Scientist: The starting design is an 88-residue minibinder against a bacterial replicative DNA helicase.

The target sequence is: MSDVMADRTPPHNIEAEQAVLGAILIDQDALTSASELLVPDSFYRTKHQKIFEVMLGLSDKGEPIDLVMMTSAMADQGLLEEVGGFLT

The binder sequence is: MSLKKRRKLEKKDKMAKEADKIDSDPKGRKALKGFRKKQYKRGKKLFKDLLKGHSGKKAERLIEAVAKIAEKHALKFVILMEISELLS

Co-folded model of the target and the binder:
């Protein structure tokens, strides 16, 4: 069942959000291009907002953006329990 | 954290590492040429939905960055795009 606002919701594309986040996980230099357009609030899905926020934090610290670092950073913020785990 | 989610994340990480081996092998890169071109086109197509309301120039940089990563790391890109789905 869709809600009353489904047909009137601003366009969004979860696959596009996944593509951006996946690209950053492969090559963190993509975060530079992504941050020129996007902030965490730009993502429709709350989980993607949190993931992007963590990526920005890692970049600010000069840390690598990979699955190990993402999982560690999200666990430190207690976010893994809320989103059901990013990695183990 | 659920053991089931942990096993899924570990499987994805293993697949991504295996994808790196295939992508690093000249023979594997040649065999995947068509698939890489498809992922490049996929990255550019997703751009339209992400770009509604954004500047064309900055958006073009992000599109090109994502498309180049998807082409260069096509197997890994497909695997890592699904990471956000594992967080649900």
């Amino acid at each position: 069942m869709s809600d009353v606002m489904a047909d009137r919701t601003p366009p969004h594309n979860i696959e596009a959000e996944q593509a951006v986040l996946g690209a950053i996980l492969i090559d963190q230099d993509a975060l530079t291009s992504a941050s020129e357009l996007l902030v965490p609030d730009s993502f429709y899905r709350t989980k993607h907002q949190k993931i992007f926020e963590v990526m920005l934090g890692l970049s600010d610290k000069g840390e690598p953006i990979d699955l190990v670092m993402m999982t560690s950073a999200m666990a430190d913020q207690g976010l893994l329990e809320e989103v059901g785990g990013f990695l183990t | 954290m659920s053991l089931k989610k942990r096993r899924k994340l570990e499987k994805k990480d293993k697949m991504a590492k295996e994808a790196d081996k295939i992508d690093s092998d000249p023979k594997g890169r040649k065999a995947l040429k068509g698939f890489r071109k498809k992922q490049y086109k996929r990255g550019k197509k997703l751009f339209k939905d992400l770009l509604k309301g954004h500047s064309g120039k900055k958006a073009e940089r992000l599109i090109e960055a994502v498309a180049k990563i998807a082409e260069k790391h096509a197997l890994k890109f497909v695997i890592l795009m699904e990471i956000s789905e594992l967080l649900s």

How does it sit?

Colleague: Every structure and binding outcome here is computed, with nothing measured. Binder helix 2 lies along target Asn13, Glu15 and Ala16. Helix 3 runs from target Leu37 toward Ala23 and Ile26, and helix 4 covers target Ala19 and Ile26 before reaching His48. Helix 1 touches target Leu67.

Scientist: What happens with H54F and I69F together?

Colleague: Binder His54 rests on target Leu37, and binder Ile69 on target Ala23, Ile26 and Asp27. The pair is expected to hurt badly. No reliable bound arrangement emerges, so neither phenylalanine can be singled out.

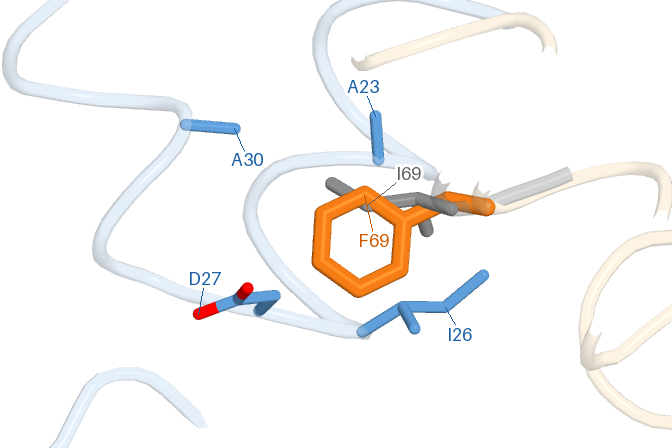
I69F is shown near target Ala23, Ile26, Asp27 and Ala30, with the old side chain gray, the new orange and target residues blue. These views use one predicted model apiece and draw its polar contacts as dashes; the text goes by what most predictions agree on, which may be fewer bonds.

Scientist: And K52I with I69H?

Colleague: Binder Lys52, in a loop, grazes target Pro11, while binder Ile69 lies against target Ala23, Ile26 and Asp27. This mutant is predicted to be very harmful. Its placement is too uncertain to read contacts from, and the start remains the baseline.

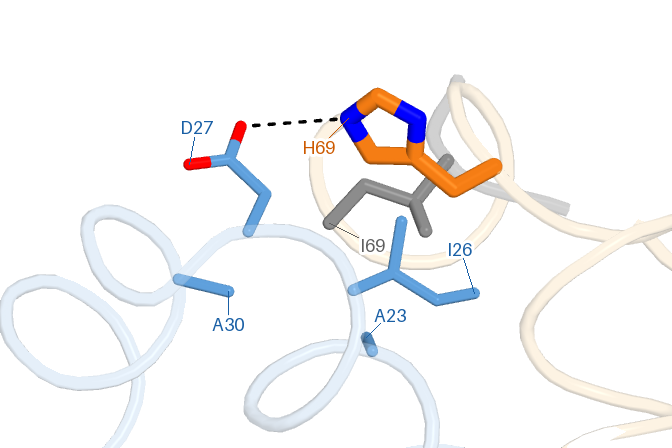
I69H is shown near target Ala23, Ile26, Asp27 and Ala30.

Scientist: What about M1L?

Colleague: Binder Met1 has no consistent partner on the target. The mutation is predicted to be neutral. Leucine reaches target Thr71, but a contact at the tip of the chain may be too mobile to matter.

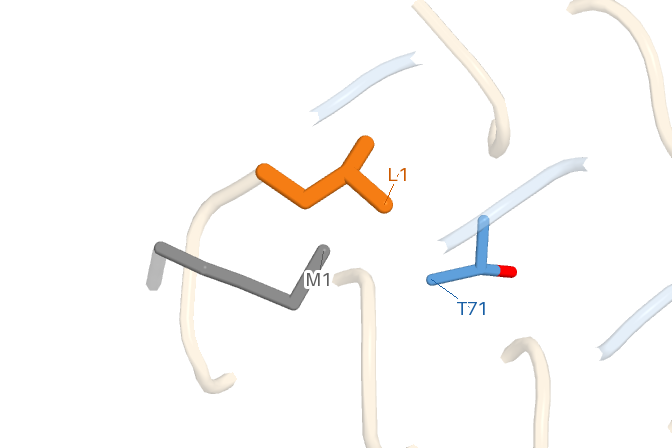
M1L is shown beside target Thr71, with the old binder laid onto the new pose.

Scientist: How does R42W fare?

Colleague: Binder Arg42, in helix 2, forms a salt bridge with target Glu15. Little change is expected. Tryptophan hydrogen-bonds to target Glu15 and packs against it and Ala19, while binder Asp49 loses its hydrogen bond to target Asn13. The gains and losses plausibly cancel.

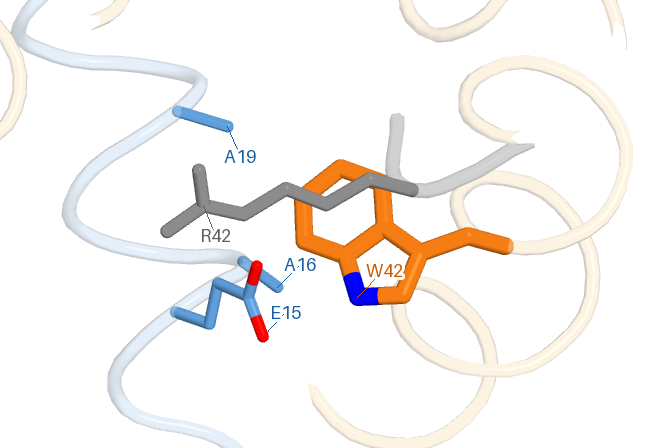
R42W is shown near target Glu15, Ala16 and Ala19, with the old binder laid onto the new pose.

Scientist: What does I69H do alone?

Colleague: It replaces the helix 3 isoleucine touching target Ala23, Ile26 and Asp27, and is expected to hurt severely. Again there is no dependable pose, so this mutation could account for the earlier result with K52I. A flat, polar ring probably fits this largely nonpolar patch poorly.

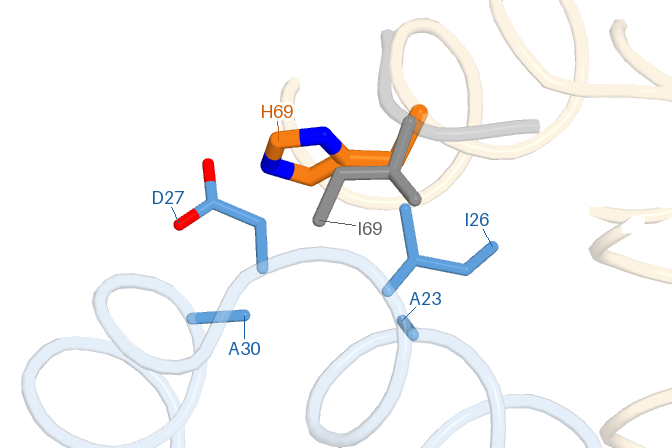
I69H appears with target Ala23, Ile26, Asp27 and Ala30.

Scientist: What about L80A with S84I, in helix 4?

Colleague: Binder Leu80 touches target Leu25, Ile26 and Leu67, and binder Ser84 hydrogen-bonds to target His48. The pair is predicted to be helpful and becomes the baseline. The alanine sits on target Gly22 and Ile26, and the isoleucine on target Gln18, Leu21, Gly22 and Ile51. Alanine may let the helix settle close to the glycine while isoleucine buries more nonpolar surface, though their contributions cannot be separated.

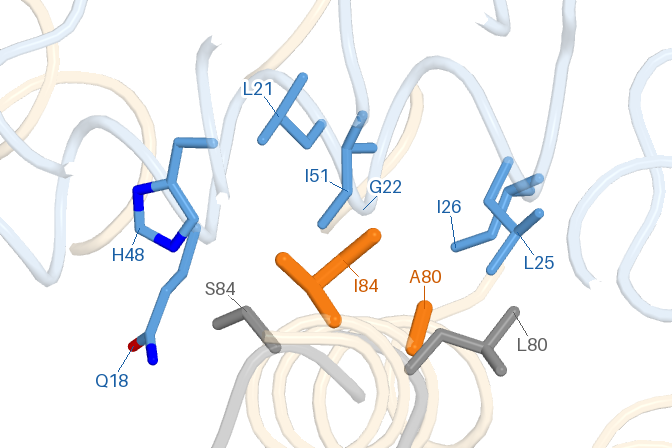
S84I and L80A are shown among target Gln18, Leu21, Gly22, Leu25, Ile26, His48 and Ile51.

Scientist: How does K58H compare with that baseline?

Colleague: Binder Lys58, in helix 3, leans on target Leu37. The swap is expected to make no real difference. Histidine keeps that contact and hydrogen-bonds to target Glu36, perhaps gaining little because water competes for such bonds.

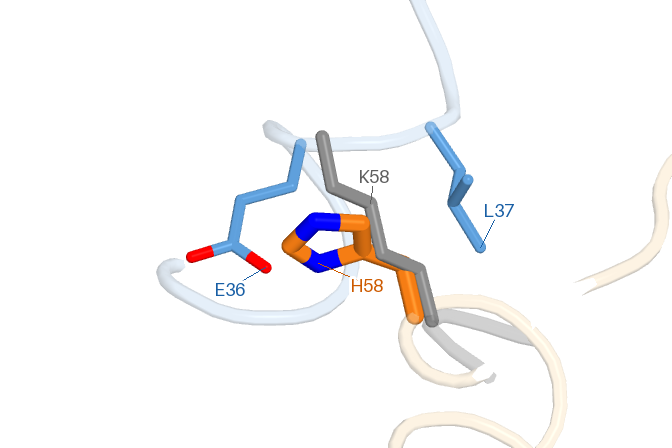
K58H is shown beside target Glu36 and Leu37.

Scientist: And D13M with L50V?

Colleague: Binder Asp13, in helix 1, meets target Leu67, and binder Leu50, in helix 2, meets target Ala16. Together they are predicted to be harmless, without benefit. Both new residues keep those partners, and binder Ile83 regains contact with target Leu67, so the packing seems largely equivalent.

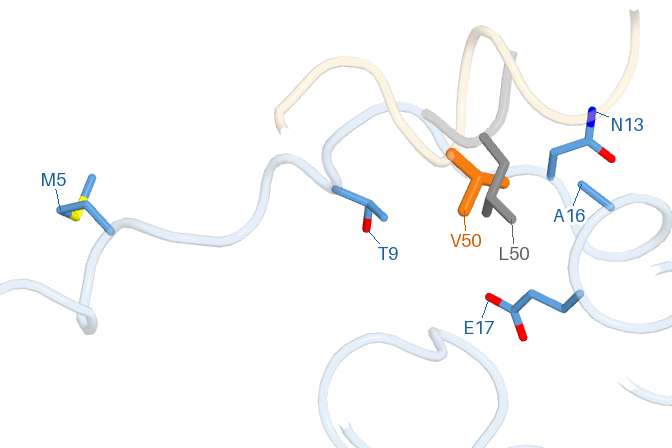
L50V is shown near target Asn13, Ala16 and Glu17.

Scientist: What comes of L51T with K52E?

Colleague: Binder Leu51, ending helix 2, touches target Leu37, while binder Lys52 has no stable contact in this baseline. The predicted effect is negligible. Threonine still reaches target Leu37 and glutamate only brushes target Pro11, suggesting a tolerant edge of the interface.

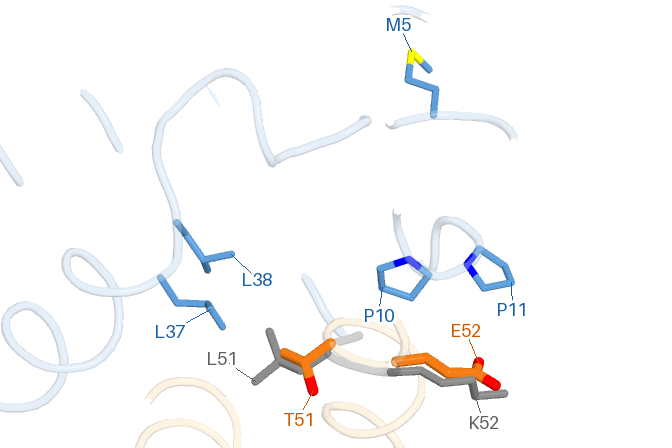
L51T and K52E are shown near target Pro10, Pro11, Leu37 and Leu38.

Scientist: What if L51Y replaces that same leucine on target Leu37?

Colleague: It is expected neither to help nor to hurt. Tyrosine keeps the contact, and binder Phe47 takes over from binder Leu50 on target Ala16. The ring apparently just redistributes packing.

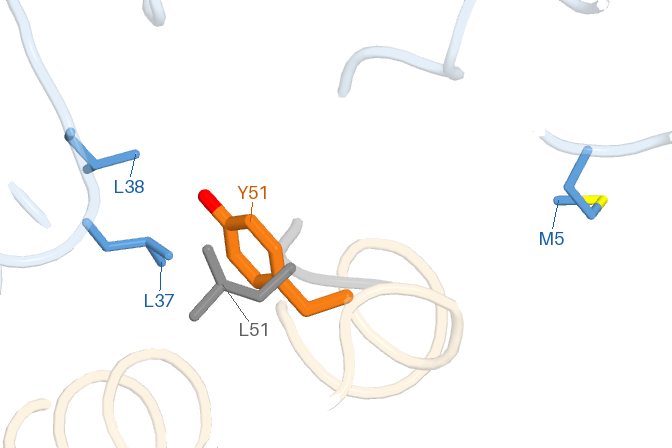
L51Y is shown with target Met5, Leu37 and Leu38.

Scientist: And L51E, putting a charge beside target Leu37?

Colleague: That is predicted to be neutral too. Glutamate makes no lasting target contact, while binder Ala59 picks up target Leu37. Since such different residues serve equally, binder position 51 probably contributes little.

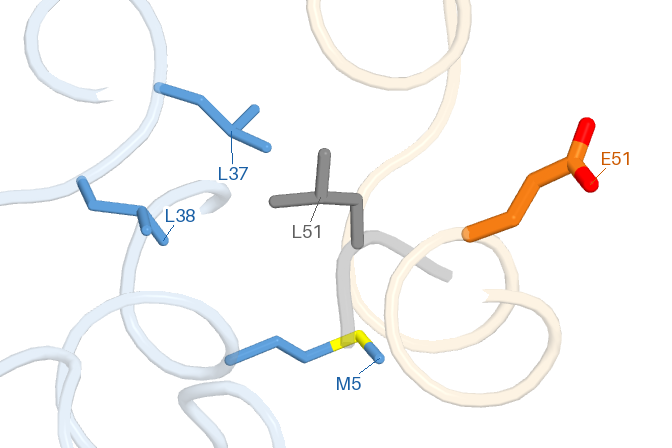
L51E is shown with target Met5, Leu37 and Leu38.

Scientist: What does K5L do?

Colleague: Binder Lys5, in helix 1, has no regular contact with the target. The mutation is expected to help and joins the baseline. Leucine only skims target Leu80, but binder Met1 now packs there too, and binder Ser2 meets target Glu81. A nonpolar side chain may help this end of the binder lie against the target, though its direct contact explains little.

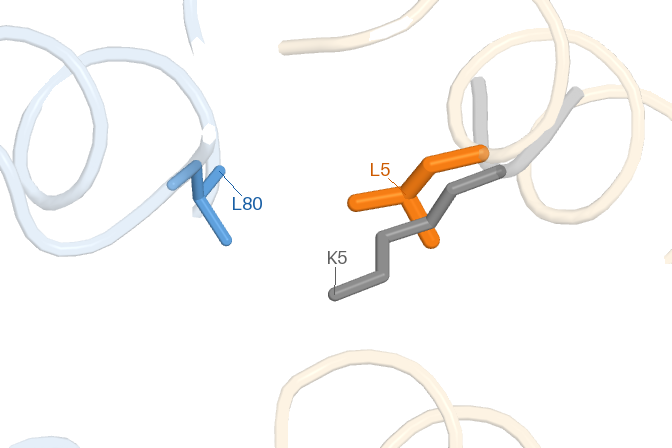
K5L is shown beside target Leu80, with the old binder laid onto the new pose.

Scientist: How about K76Y?

Colleague: Binder Lys76, in helix 4, lies against target Ile26. This is predicted to be helpful, and it is carried forward. Tyrosine has the same partner, and its ring probably covers that hydrophobic side chain better than a flexible lysine. Elsewhere, binder Asp49 gains a hydrogen bond to target Asn13, while binder Arg61 loses its salt bridge to target Glu36.

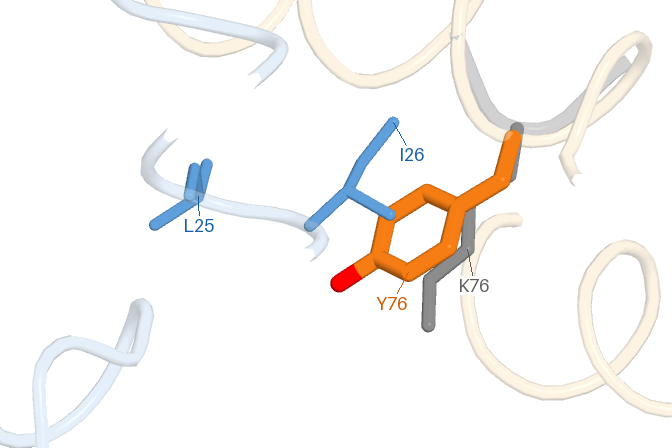
K76Y is shown beside target Leu25 and Ile26.

Scientist: What happens with F47A?

Colleague: Binder Phe47, in helix 2, now covers target Ala19 and Val20. Removing the ring is predicted to be harmless, though no improvement. Alanine hardly reaches target Val20, but binder Val66 now packs there and binder Arg61 recovers its salt bridge, which may compensate.

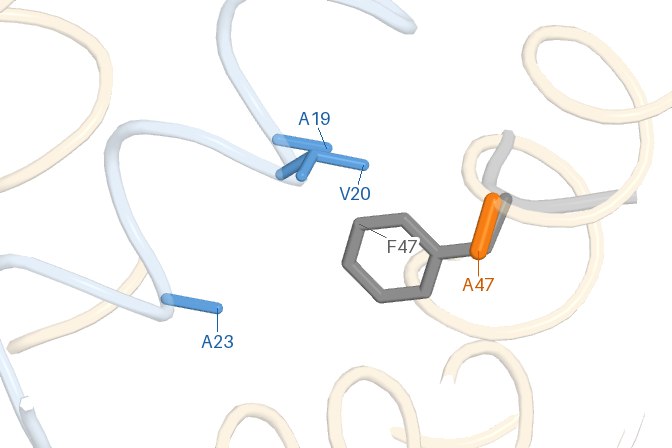
F47A is shown near target Ala19, Val20 and Ala23.

Scientist: And F47V with I83L?

Colleague: Binder Phe47 contacts target Ala19 and Val20, and binder Ile83, in helix 4, contacts target Leu25 and Leu67. The mutant is expected to match the baseline. Valine just grazes target Val20, and leucine keeps only target Leu25. The returning salt bridge from binder Arg61 may again offset thinner packing.

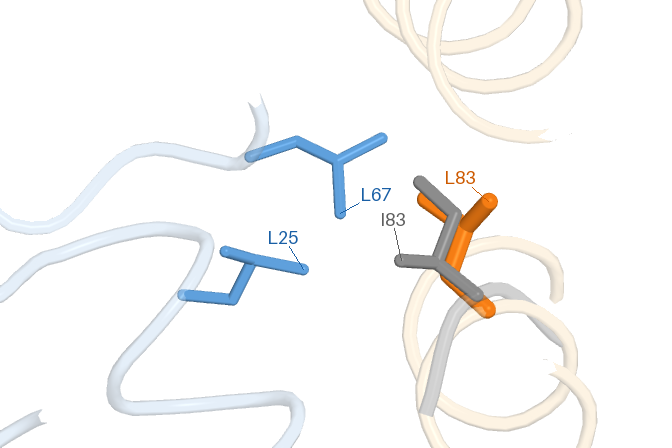
I83L is shown beside target Leu25 and Leu67.

Scientist: How does F77R fare?

Colleague: Binder Phe77, in helix 4, spans target Ala19 and Ile26. The change is expected to hurt greatly. Arginine scarcely meets target Ile26, and binder Arg42 loses its salt bridge to target Glu15. The likely cost is placing a charge on nonpolar surface that the ring had covered.

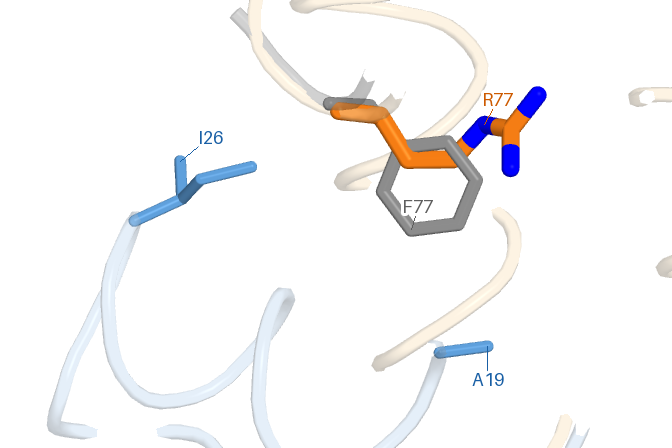
F77R is shown beside target Ala19 and Ile26.

Scientist: What about I69W, at the isoleucine on target Ala23, Ile26 and Asp27?

Colleague: It is predicted to be strongly harmful. Tryptophan retains only target Asp27, losing the nonpolar partners. Taken with histidine, and less conclusively phenylalanine, this suggests a site shaped for a compact aliphatic side chain rather than a ring.

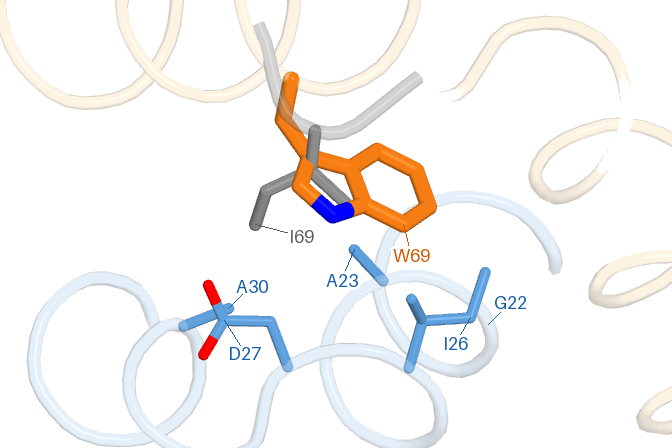
I69W is shown among target Gly22, Ala23, Ile26, Asp27 and Ala30.

Scientist: And L87Y?

Colleague: Binder Leu87, late in helix 4, touches target Met74 in this baseline. No appreciable change is expected. Yet tyrosine packs against target Ile51, Met70, Thr71, Met74 and Leu80, and hydrogen-bonds to the target's Thr71 side chain and the backbone of its Leu67 and Thr71. These richer contacts do not explain the flat result.

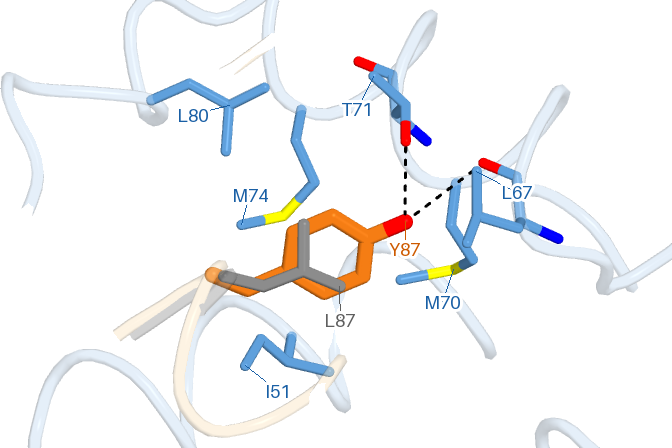
L87Y is shown among target Ile51, Leu67, Met70, Thr71, Met74 and Leu80.

Scientist: What do K52L and A80Q do together?

Colleague: Binder Lys52 now rests on target Pro11, and binder Ala80 on target Gly22 and Ile26. The pair is expected to hurt a great deal. Both positions keep their partners and glutamine adds target Leu25, but binder Leu46 and Phe47 lose target Ala19. A longer, polar residue in that close, nonpolar space may shift the binder, although K52L cannot be excluded as a cause.

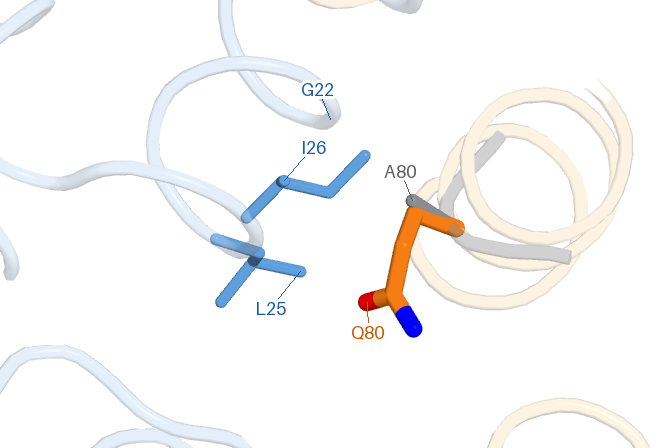
A80Q is shown near target Gly22, Leu25 and Ile26.

Scientist: Which design ranks highest overall?

Colleague: The one carrying K5L, K76Y, L80A and S84I, which together are predicted to be very helpful relative to the start.

Its sequence is: MSLKLRRKLEKKDKMAKEADKIDSDPKGRKALKGFRKKQYKRGKKLFKDLLKGHSGKKAERLIEAVAKIAEKHALYFVIAMEIIELLS

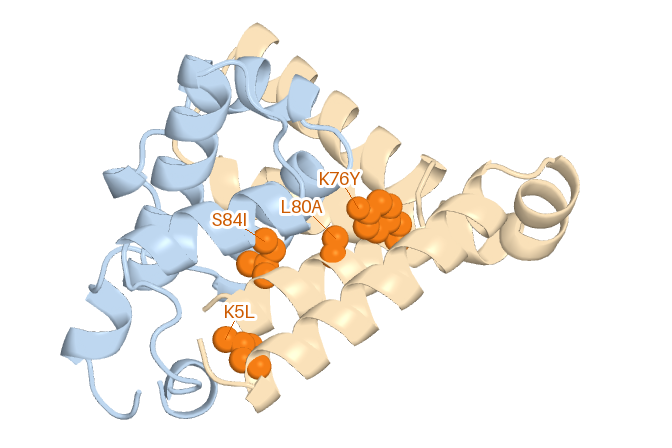
The whole final complex is shown with the target pale blue, the binder pale orange and the side chains that differ from the start as orange spheres.

Scientist: So what does this target want from a binder?

Colleague: The predictions favor closely fitted nonpolar packing along the target helix from Gln18 to Ile26. On the binder, that means compact, branched isoleucine at 69, phenylalanine at 77, tyrosine at 76, and small alanine at 80 paired with isoleucine at 84. Leucine at binder position 5 is also favored, near target Leu80.

Binder positions 42, 47, 51 and 58 appear tolerant, and extra hydrogen bonds from 58 or 87 bring no predicted gain. The changes to avoid are rings at 69, arginine at 77 and, less certainly, a long polar side chain at 80.